Shaping a nanobody to a strand edge between helices

How does a binder grip a surface that offers bare backbone, greasy side chains and charges side by side? Backbone groups need hydrogen-bond partners in register, hydrophobic patches need a matching shape, and charges tolerate burial poorly unless something polar replaces their water. That is the problem posed by this site on the ascorbate-specific PTS system EIIB component of Shigella flexneri. All the structures and effects described here come from calculation, with none measured in the laboratory.

The target sequence is: MTVRILAVCGNGQGSSMIMKMKVDQFLTQSNIDHTVNSCAVGEYKSELSGADIIIASTHIAGEITVTGNKYVVGVRNMLSPADFGPKLLEVIKAHFPQDVK

The starting nanobody is: QVQLVESGGGLVQAGGSLRLSCAASGRTLSLYNIAWFRQAPGKEREFVAAVIEEGYTIYADSVKGRFTISRDNAKNTVFLQMNSLKPEDTAVYYCAAISIYVIARDESQFPYWGQGTQVTVSS

Backbone model:
Amino acid sequence: MTVRILAVCGNGQGSSMIMKMKVDQFLTQSNIDHTVNSCAVGEYKSELSGADIIIASTHIAGEITVTGNKYVVGVRNMLSPADFGPKLLEVIKAHFPQDVK
Amino acid sequence: QVQLVESGGGLVQAGGSLRLSCAASGRTLSLYNIAWFRQAPGKEREFVAAVIEEGYTIYADSVKGRFTISRDNAKNTVFLQMNSLKPEDTAVYYCAAISIYVIARDESQFPYWGQGTQVTVSS
Repeated sequence: MTVRILAVCGNGQGSSMIMKMKVDQFLTQSNIDHTVNSCAVGEYKSELSGADIIIASTHIAGEITVTGNKYVVGVRNMLSPADFGPKLLEVIKAHFPQDVK
Repeated sequence: QVQLVESGGGLVQAGGSLRLSCAASGRTLSLYNIAWFRQAPGKEREFVAAVIEEGYTIYADSVKGRFTISRDNAKNTVFLQMNSLKPEDTAVYYCAAISIYVIARDESQFPYWGQGTQVTVSS
């Protein structure tokens, strides 16, 4: 099984790709079975079915509603593993422990 | 386990104010994002407000401008100041806690709940 990450940003495609790359690199280095996709804030609802964890800046994250076994993680700097990393790992370990290698 | 106890509910006239408290014990409140929910008779429990990491606040549209949520980690307590109360604010108010790392607005996501405090607003 693989935890599915959706990075949601307010910016266009360029920032989304960089965020996706940073999250992918961090989770790979952390030995987590994962996938990462990204989208703009206007498109996240159509992407929710394929996501387990949604990561976004705090302001965007506060507007996202999910139910069930899906979790929203808010961060100050989407490009900083020092900011998003500990938060992602805690949520993964707490709710998706089967995906920790 | 964090334990949550609400207080400050009661009967108030429309246009009045109440201040609710959510006191935490067993764990430090700094480990949690805290939200208030409310449930009126015959209705589903609904999100009211949340205070999350670094003091960011989130409000339901129905309470914006009237309610203020605040956190006092030294007192291990979250407050909900409710001003300009309306009869439709009548409900049992619950505080709920989730990991400081998770932002949530749906009741099914919160693992820790208080027992609730009744707020009744008469016209």

Residues are numbered sequentially along each chain, without an antibody numbering scheme. The binder's CDR3 loop lies along the target's strand from Tyr71 to Val75 and reaches a helix bearing Lys87 and Glu90. Its CDR2 loop covers the target's short helix from Thr58 to Gly62 and forms salt bridges with Arg76 and Lys87. Each trial alters the running best and is compared with it.

What happens in the first trial, with tryptophan in place of the binder's Tyr101 and alanine in place of Asp106? The tyrosine rests against the target's Lys87 and Glu90, and the aspartate against Thr67.

Result: The variant is predicted to bind far worse, and no dependable bound arrangement emerges. The larger ring may crowd the helix, but the substitutions cannot be judged separately.

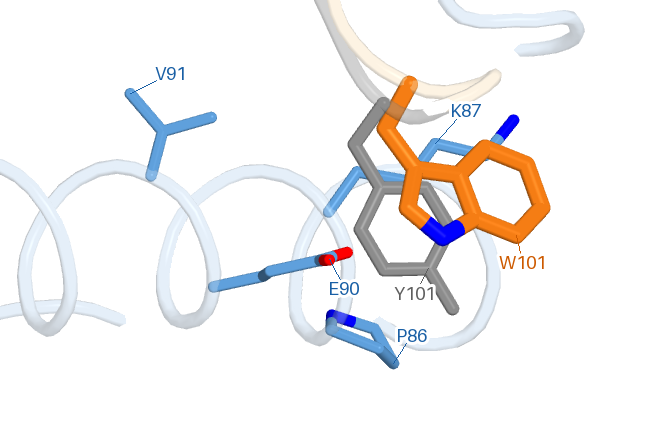
Tryptophan in place of Tyr101 near Lys87, Glu90 and Val91, with the old side chain gray, the new one orange and target residues blue. Only one of the repeated predictions is pictured each time, with dashes for its possible hydrogen bonds; the text counts only contacts that most of the models share.

What about valine in place of Ile103, with glutamate in place of Arg105? The isoleucine touches the target's Ala61 and Gly74 and pairs its backbone with Val72. The arginine hydrogen-bonds to the backbone of Gly62.

Result: Predicted binding is far worse, with no settled position for the binder. Glutamate cannot donate a hydrogen bond to a backbone carbonyl as arginine can, which makes it a plausible culprit.

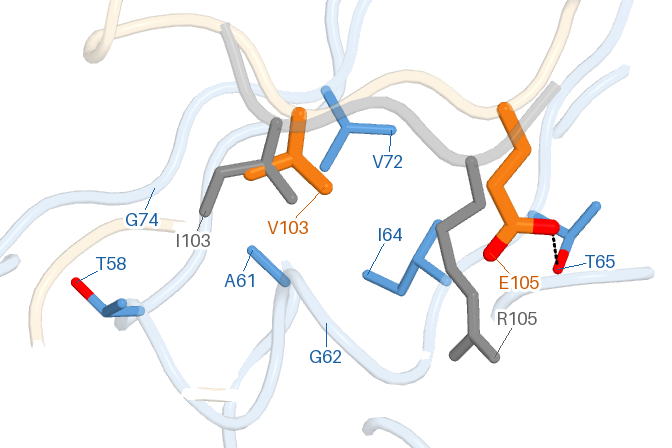
Valine in place of Ile103 and glutamate in place of Arg105, near Ala61, Gly62 and Val72.

Suppose valine in place of Ile103 comes instead with isoleucine in place of Val102, which leans on the target's Tyr71. What then?

Result: This pair is predicted to bind better and becomes the running best. Ile102 keeps Tyr71 and also reaches the target's Val91. Val103 retains Ala61 and the backbone bond, and its packing shifts from Gly74 to Val72. Both remain branched and strand-friendly, so moving a methylene group between them probably refines the fit. Valine's presence here also points to glutamate as the previous trial's problem.

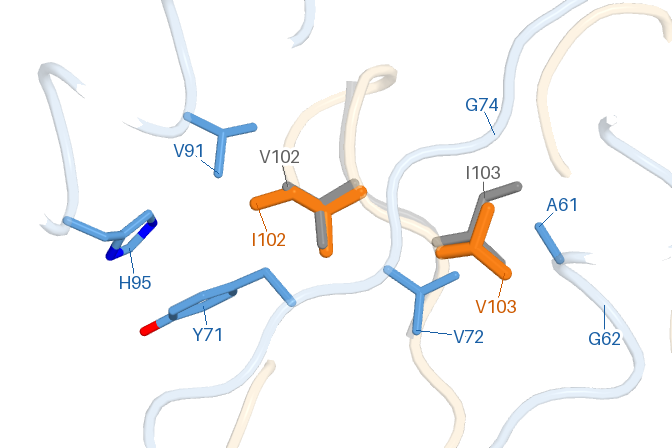
Isoleucine in place of Val102 and valine in place of Ile103, near Ala61, Tyr71, Val72 and Val91.

How does CDR2 respond to arginine in place of Tyr56 and leucine in place of Ile58? The tyrosine covers the target's Thr58 and His59, and the isoleucine sits on Gly62.

Result: The design is predicted to bind worse. Both new residues keep those contacts, Arg56 hydrogen-bonds to His59, and CDR3 gains hydrogen bonds too, while the binder's Ile52 loses Thr58. The added bonds may not repay the loss of a flat ring and close packing.

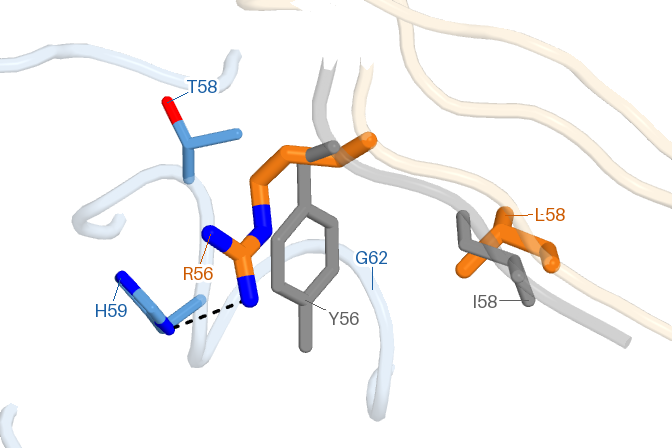
Arginine in place of Tyr56 and leucine in place of Ile58, beside the target's Thr58, His59 and Gly62.

What follows from glycine in place of Glu54, whose side chain lies against the target's Arg76 in a salt bridge?

Result: Predicted binding is about the same, and the running best stands. Glycine only grazes Arg76, and the binder's Asp106 leaves Thr67. The salt bridge seems to contribute little, perhaps because water serves both charges nearly as well.

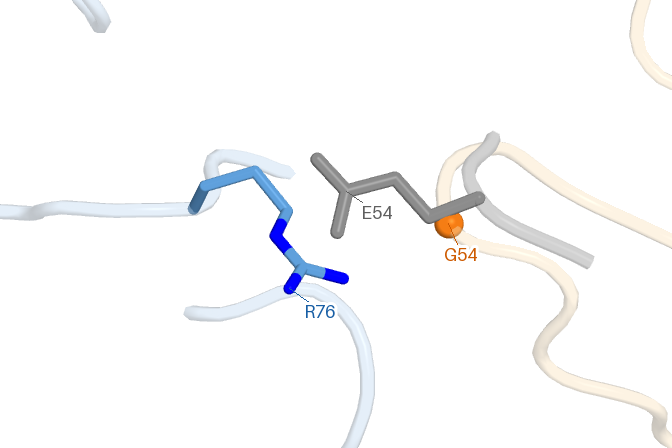
Glycine in place of Glu54, with the target's Arg76.

What does threonine in place of Ser99 do, at a CDR3 position with no lasting target contact?

Result: It is predicted to bind better and is carried forward. Thr99 makes no lasting contact either, but the binder's Tyr101 gains a backbone hydrogen bond with the target's Gly74, while Asp106 loses Thr67. Branched threonine favors extended backbone and may help align the loop with the target strand.

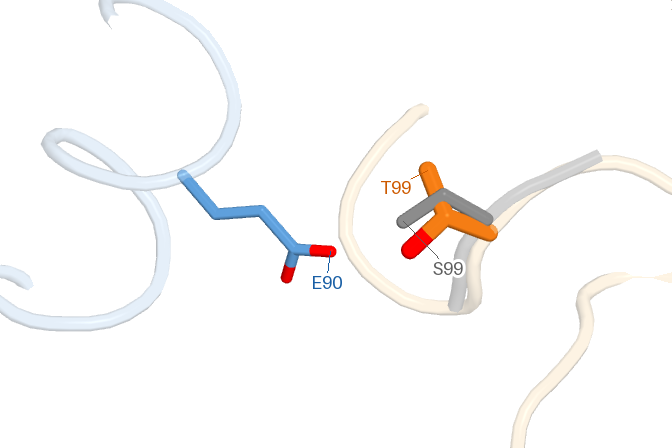
Threonine in place of Ser99, with the target's Glu90.

And proline in place of Ile100, with tyrosine in place of Phe110? Neither old residue holds onto the target.

Result: The pair is predicted to bind better, and both join the running best. Neither new residue makes a steady contact. However, the binder's Arg105 adds a hydrogen bond to the backbone of Ile64 and Gln109 settles against Tyr71, though Glu53 loses its salt bridge with Lys87. A change in loop shape or stiffness is likely, but neither substitution can claim it alone.

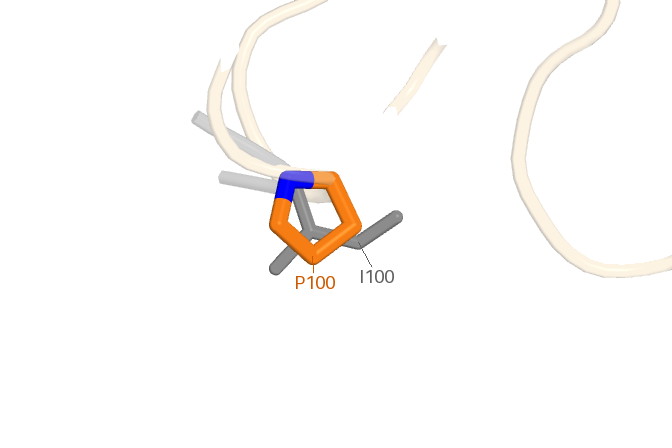
Proline in place of Ile100, with no target residue near enough to draw.

How do methionine in place of Ile52 and leucine in place of Tyr101 fare? The isoleucine touches the target's Thr58. The tyrosine lies on Lys87 and Glu90, with its backbone bonded to Gly74.

Result: The variant is predicted to bind far worse. Met52 scarcely reaches Thr58, and Leu101 keeps the helix contacts but loses the Gly74 bond. The binder's Ile102 slips from Val91 to Tyr71, Arg105 loses Ile64 and Gln109 loses Tyr71. Although Glu54 gains a hydrogen bond to Thr58, CDR3 appears to sit less well.

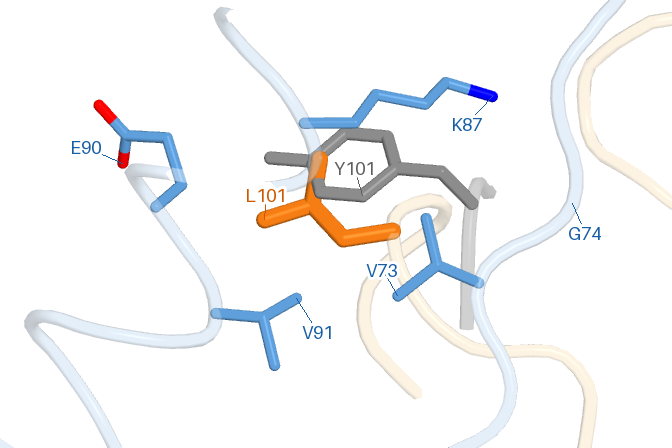
Leucine in place of Tyr101, near Gly74, Lys87 and Glu90.

What if glycine in place of Glu54 accompanies isoleucine in place of Val103? The glutamate now only brushes the target's Thr58 and Arg76. The valine touches Ala61 and Val72 and pairs with the latter's backbone.

Result: Binding is predicted to be worse. Gly54 has no lasting contact, and Ile103 keeps Ala61 and the backbone bond but stops packing against Val72. Since glycine made little difference earlier, the likelier cause is that isoleucine is too long for this spot.

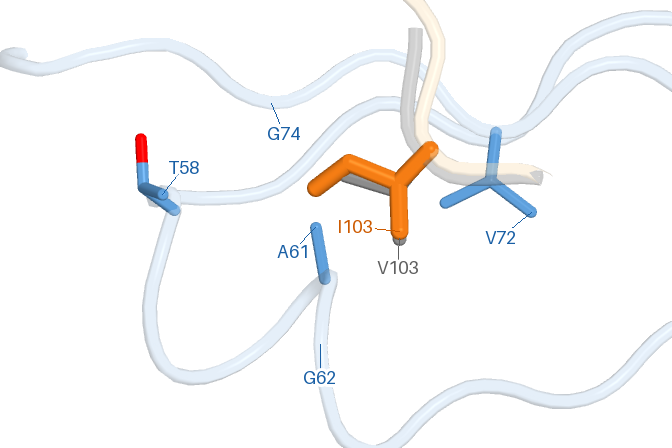
Isoleucine in place of Val103, near Ala61, Val72 and Gly74.

What comes of serine in place of Thr28, a CDR1 residue with no steady hold on the target?

Result: The prediction is essentially unchanged, and threonine stays. Serine makes no steady contact either, so the missing methyl group presumably matters little.

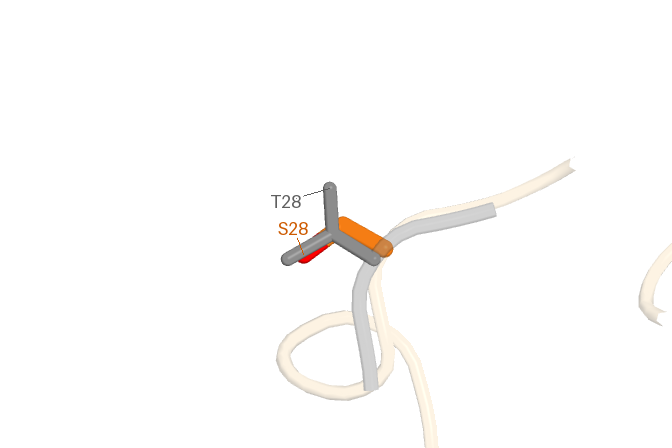
Serine in place of Thr28, with no target residue within drawing range.

How about phenylalanine in place of Tyr101 and arginine in place of Val103? These positions supply the backbone bonds to the target's Gly74 and Val72, and they pack against its helices.

Result: Far worse binding is predicted, and the complex has no reliable arrangement. A long, charged arginine probably fits poorly beside Ala61 and Val72, though losing the tyrosine hydroxyl may contribute.

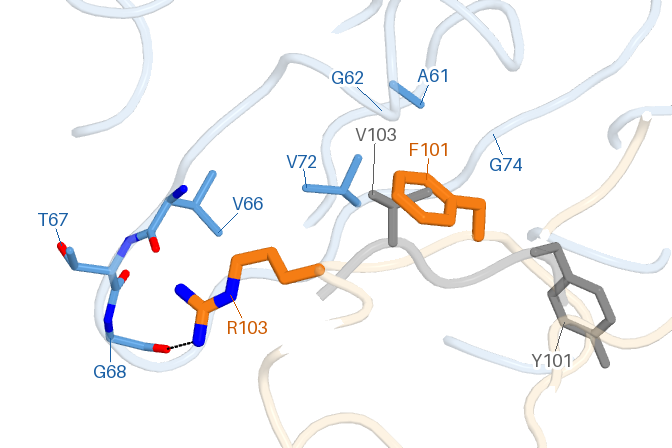
Phenylalanine in place of Tyr101 and arginine in place of Val103, with Ala61, Val72 and Gly74 among the target residues.

What is the effect of leucine in place of Glu53 and threonine in place of Arg105? The glutamate just skims the target's Thr58, while the arginine bonds to the backbone of Gly62 and Ile64.

Result: This design is predicted to bind far worse. Leu53 also skims Thr58, and Thr105 loses the backbone bonds and hardly reaches Thr65. Threonine is probably too short to replace arginine, although the leucine may share the blame.

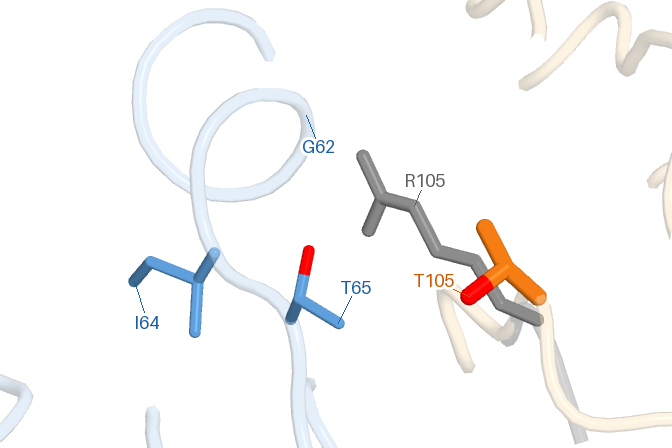
Threonine in place of Arg105, near Gly62, Ile64 and Thr65.

What happens with phenylalanine in place of Tyr101 and lysine in place of Ile102? The tyrosine contacts the target's Gly74, Lys87 and Glu90, and the isoleucine rests on Val91.

Result: Predicted binding is far worse, with no trustworthy placement of the binder. A charge on the hydrophobic patch at Tyr71 and Val91 would be costly, but the phenylalanine's share remains unknown.

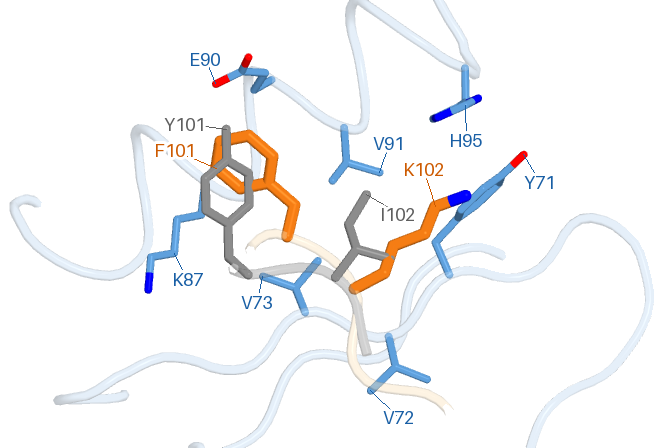
Phenylalanine in place of Tyr101 and lysine in place of Ile102, near Tyr71, Glu90 and Val91.

And tyrosine in place of Glu53, with phenylalanine in place of Ile102? The old residues graze the target's Thr58 and rest on Val91, respectively.

Result: The pair is predicted to bind far worse and finds no convincing bound position. Phenylalanine is hydrophobic but may be too bulky here, and the ring at position 53 could also interfere.

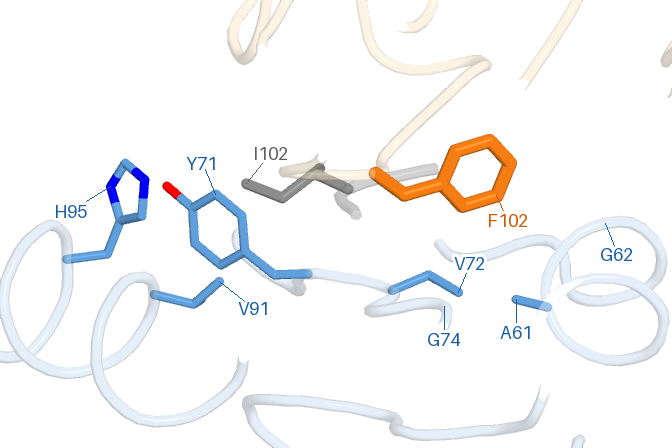
Phenylalanine in place of Ile102, laid onto the earlier design's pose near Tyr71, Val91 and His95.

What do asparagine in place of Glu54 and isoleucine in place of Tyr101 bring? The glutamate lightly touches the target's Thr58 and Arg76, and the tyrosine engages Gly74, Lys87 and Glu90.

Result: The prediction is for far worse binding. Asn54 keeps the light contacts. Ile101 packs against Val73, Lys87 and Glu90 but, like leucine, lacks the Gly74 bond. The binder's Ile102 regains Tyr71, while Val103 loses its Val72 packing and Arg105 its Ile64 bond. A purely greasy residue at 101 seems to disturb the strand pairing.

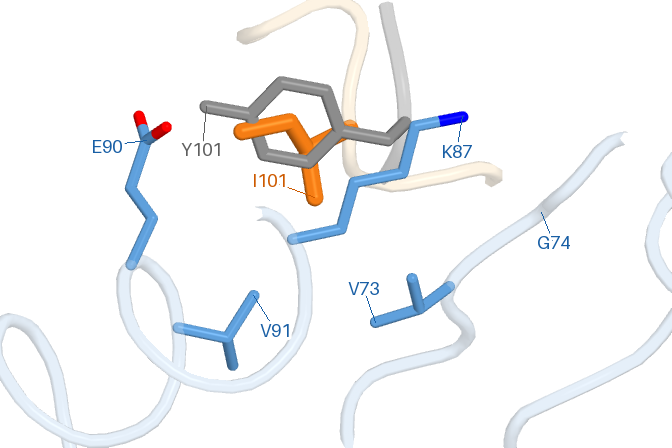
Isoleucine in place of Tyr101, near Val73, Gly74, Lys87 and Glu90.

What about asparagine in place of that same Tyr101, with serine in place of Ala104, which has no lasting target contact?

Result: The variant is predicted to bind better and becomes the running best. Asn101 keeps the Gly74 backbone bond and Lys87 packing, and it hydrogen-bonds to Glu90. The binder's Thr99 also bonds to Glu90, Glu53 regains its Lys87 salt bridge, and Glu54 bonds to Thr58. A compact amide plausibly suits these charged neighbors, though Ser104, without steady contacts, may help indirectly.

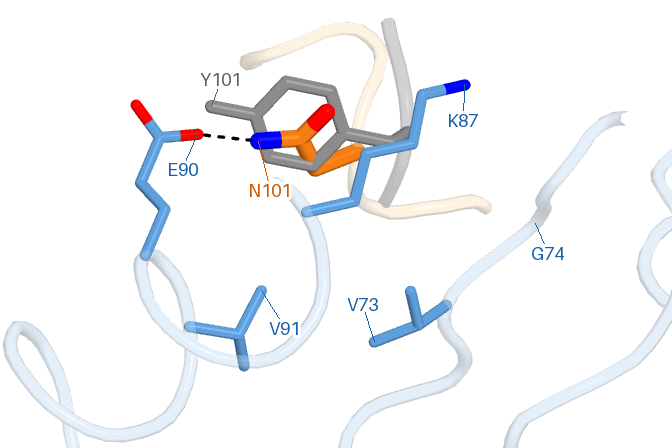
Asparagine in place of Tyr101, near Gly74, Lys87 and Glu90.

This design is the overall best and is predicted to bind far better than the start, with a well-defined modelled interface. It carries Thr99, Pro100, Asn101, Ile102, Val103, Ser104 and Tyr110.

Its sequence is: QVQLVESGGGLVQAGGSLRLSCAASGRTLSLYNIAWFRQAPGKEREFVAAVIEEGYTIYADSVKGRFTISRDNAKNTVFLQMNSLKPEDTAVYYCAAITPNIVSRDESQYPYWGQGTQVTVSS

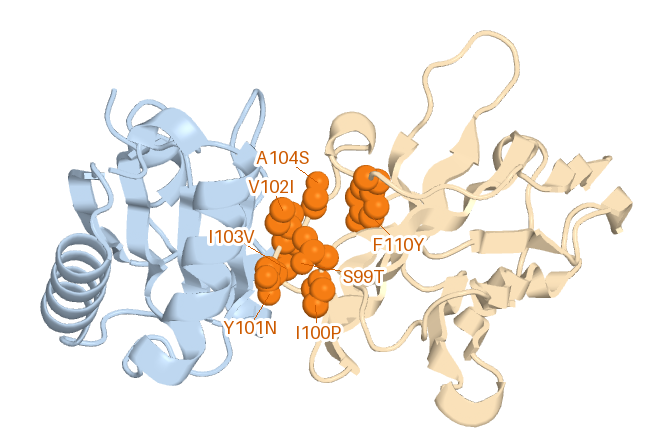
The final complex, with the target pale blue, the binder pale orange and the substituted side chains as orange spheres.

So what does this target want? The predictions favor a CDR3 whose positions 101 and 103 pair backbone to backbone with the target's Gly74 and Val72, supported by threonine at 99 and the pairing of Pro100 with Tyr110. They favor a small polar side chain at binder position 101 facing Lys87 and Glu90, isoleucine at 102 on Val91, valine at 103 against Ala61, and arginine at 105 reaching the backbone of Gly62 and Ile64. In CDR2, they favor keeping Ile52, Tyr56 and Ile58 over the short helix and Glu53 near Lys87, while the Arg76 salt bridge appears dispensable. Although these changes were tried only in pairs, the predictions argue against tryptophan or purely hydrophobic residues at 101, charge or excess bulk at 102 and 103, and a short or acidic residue at 105.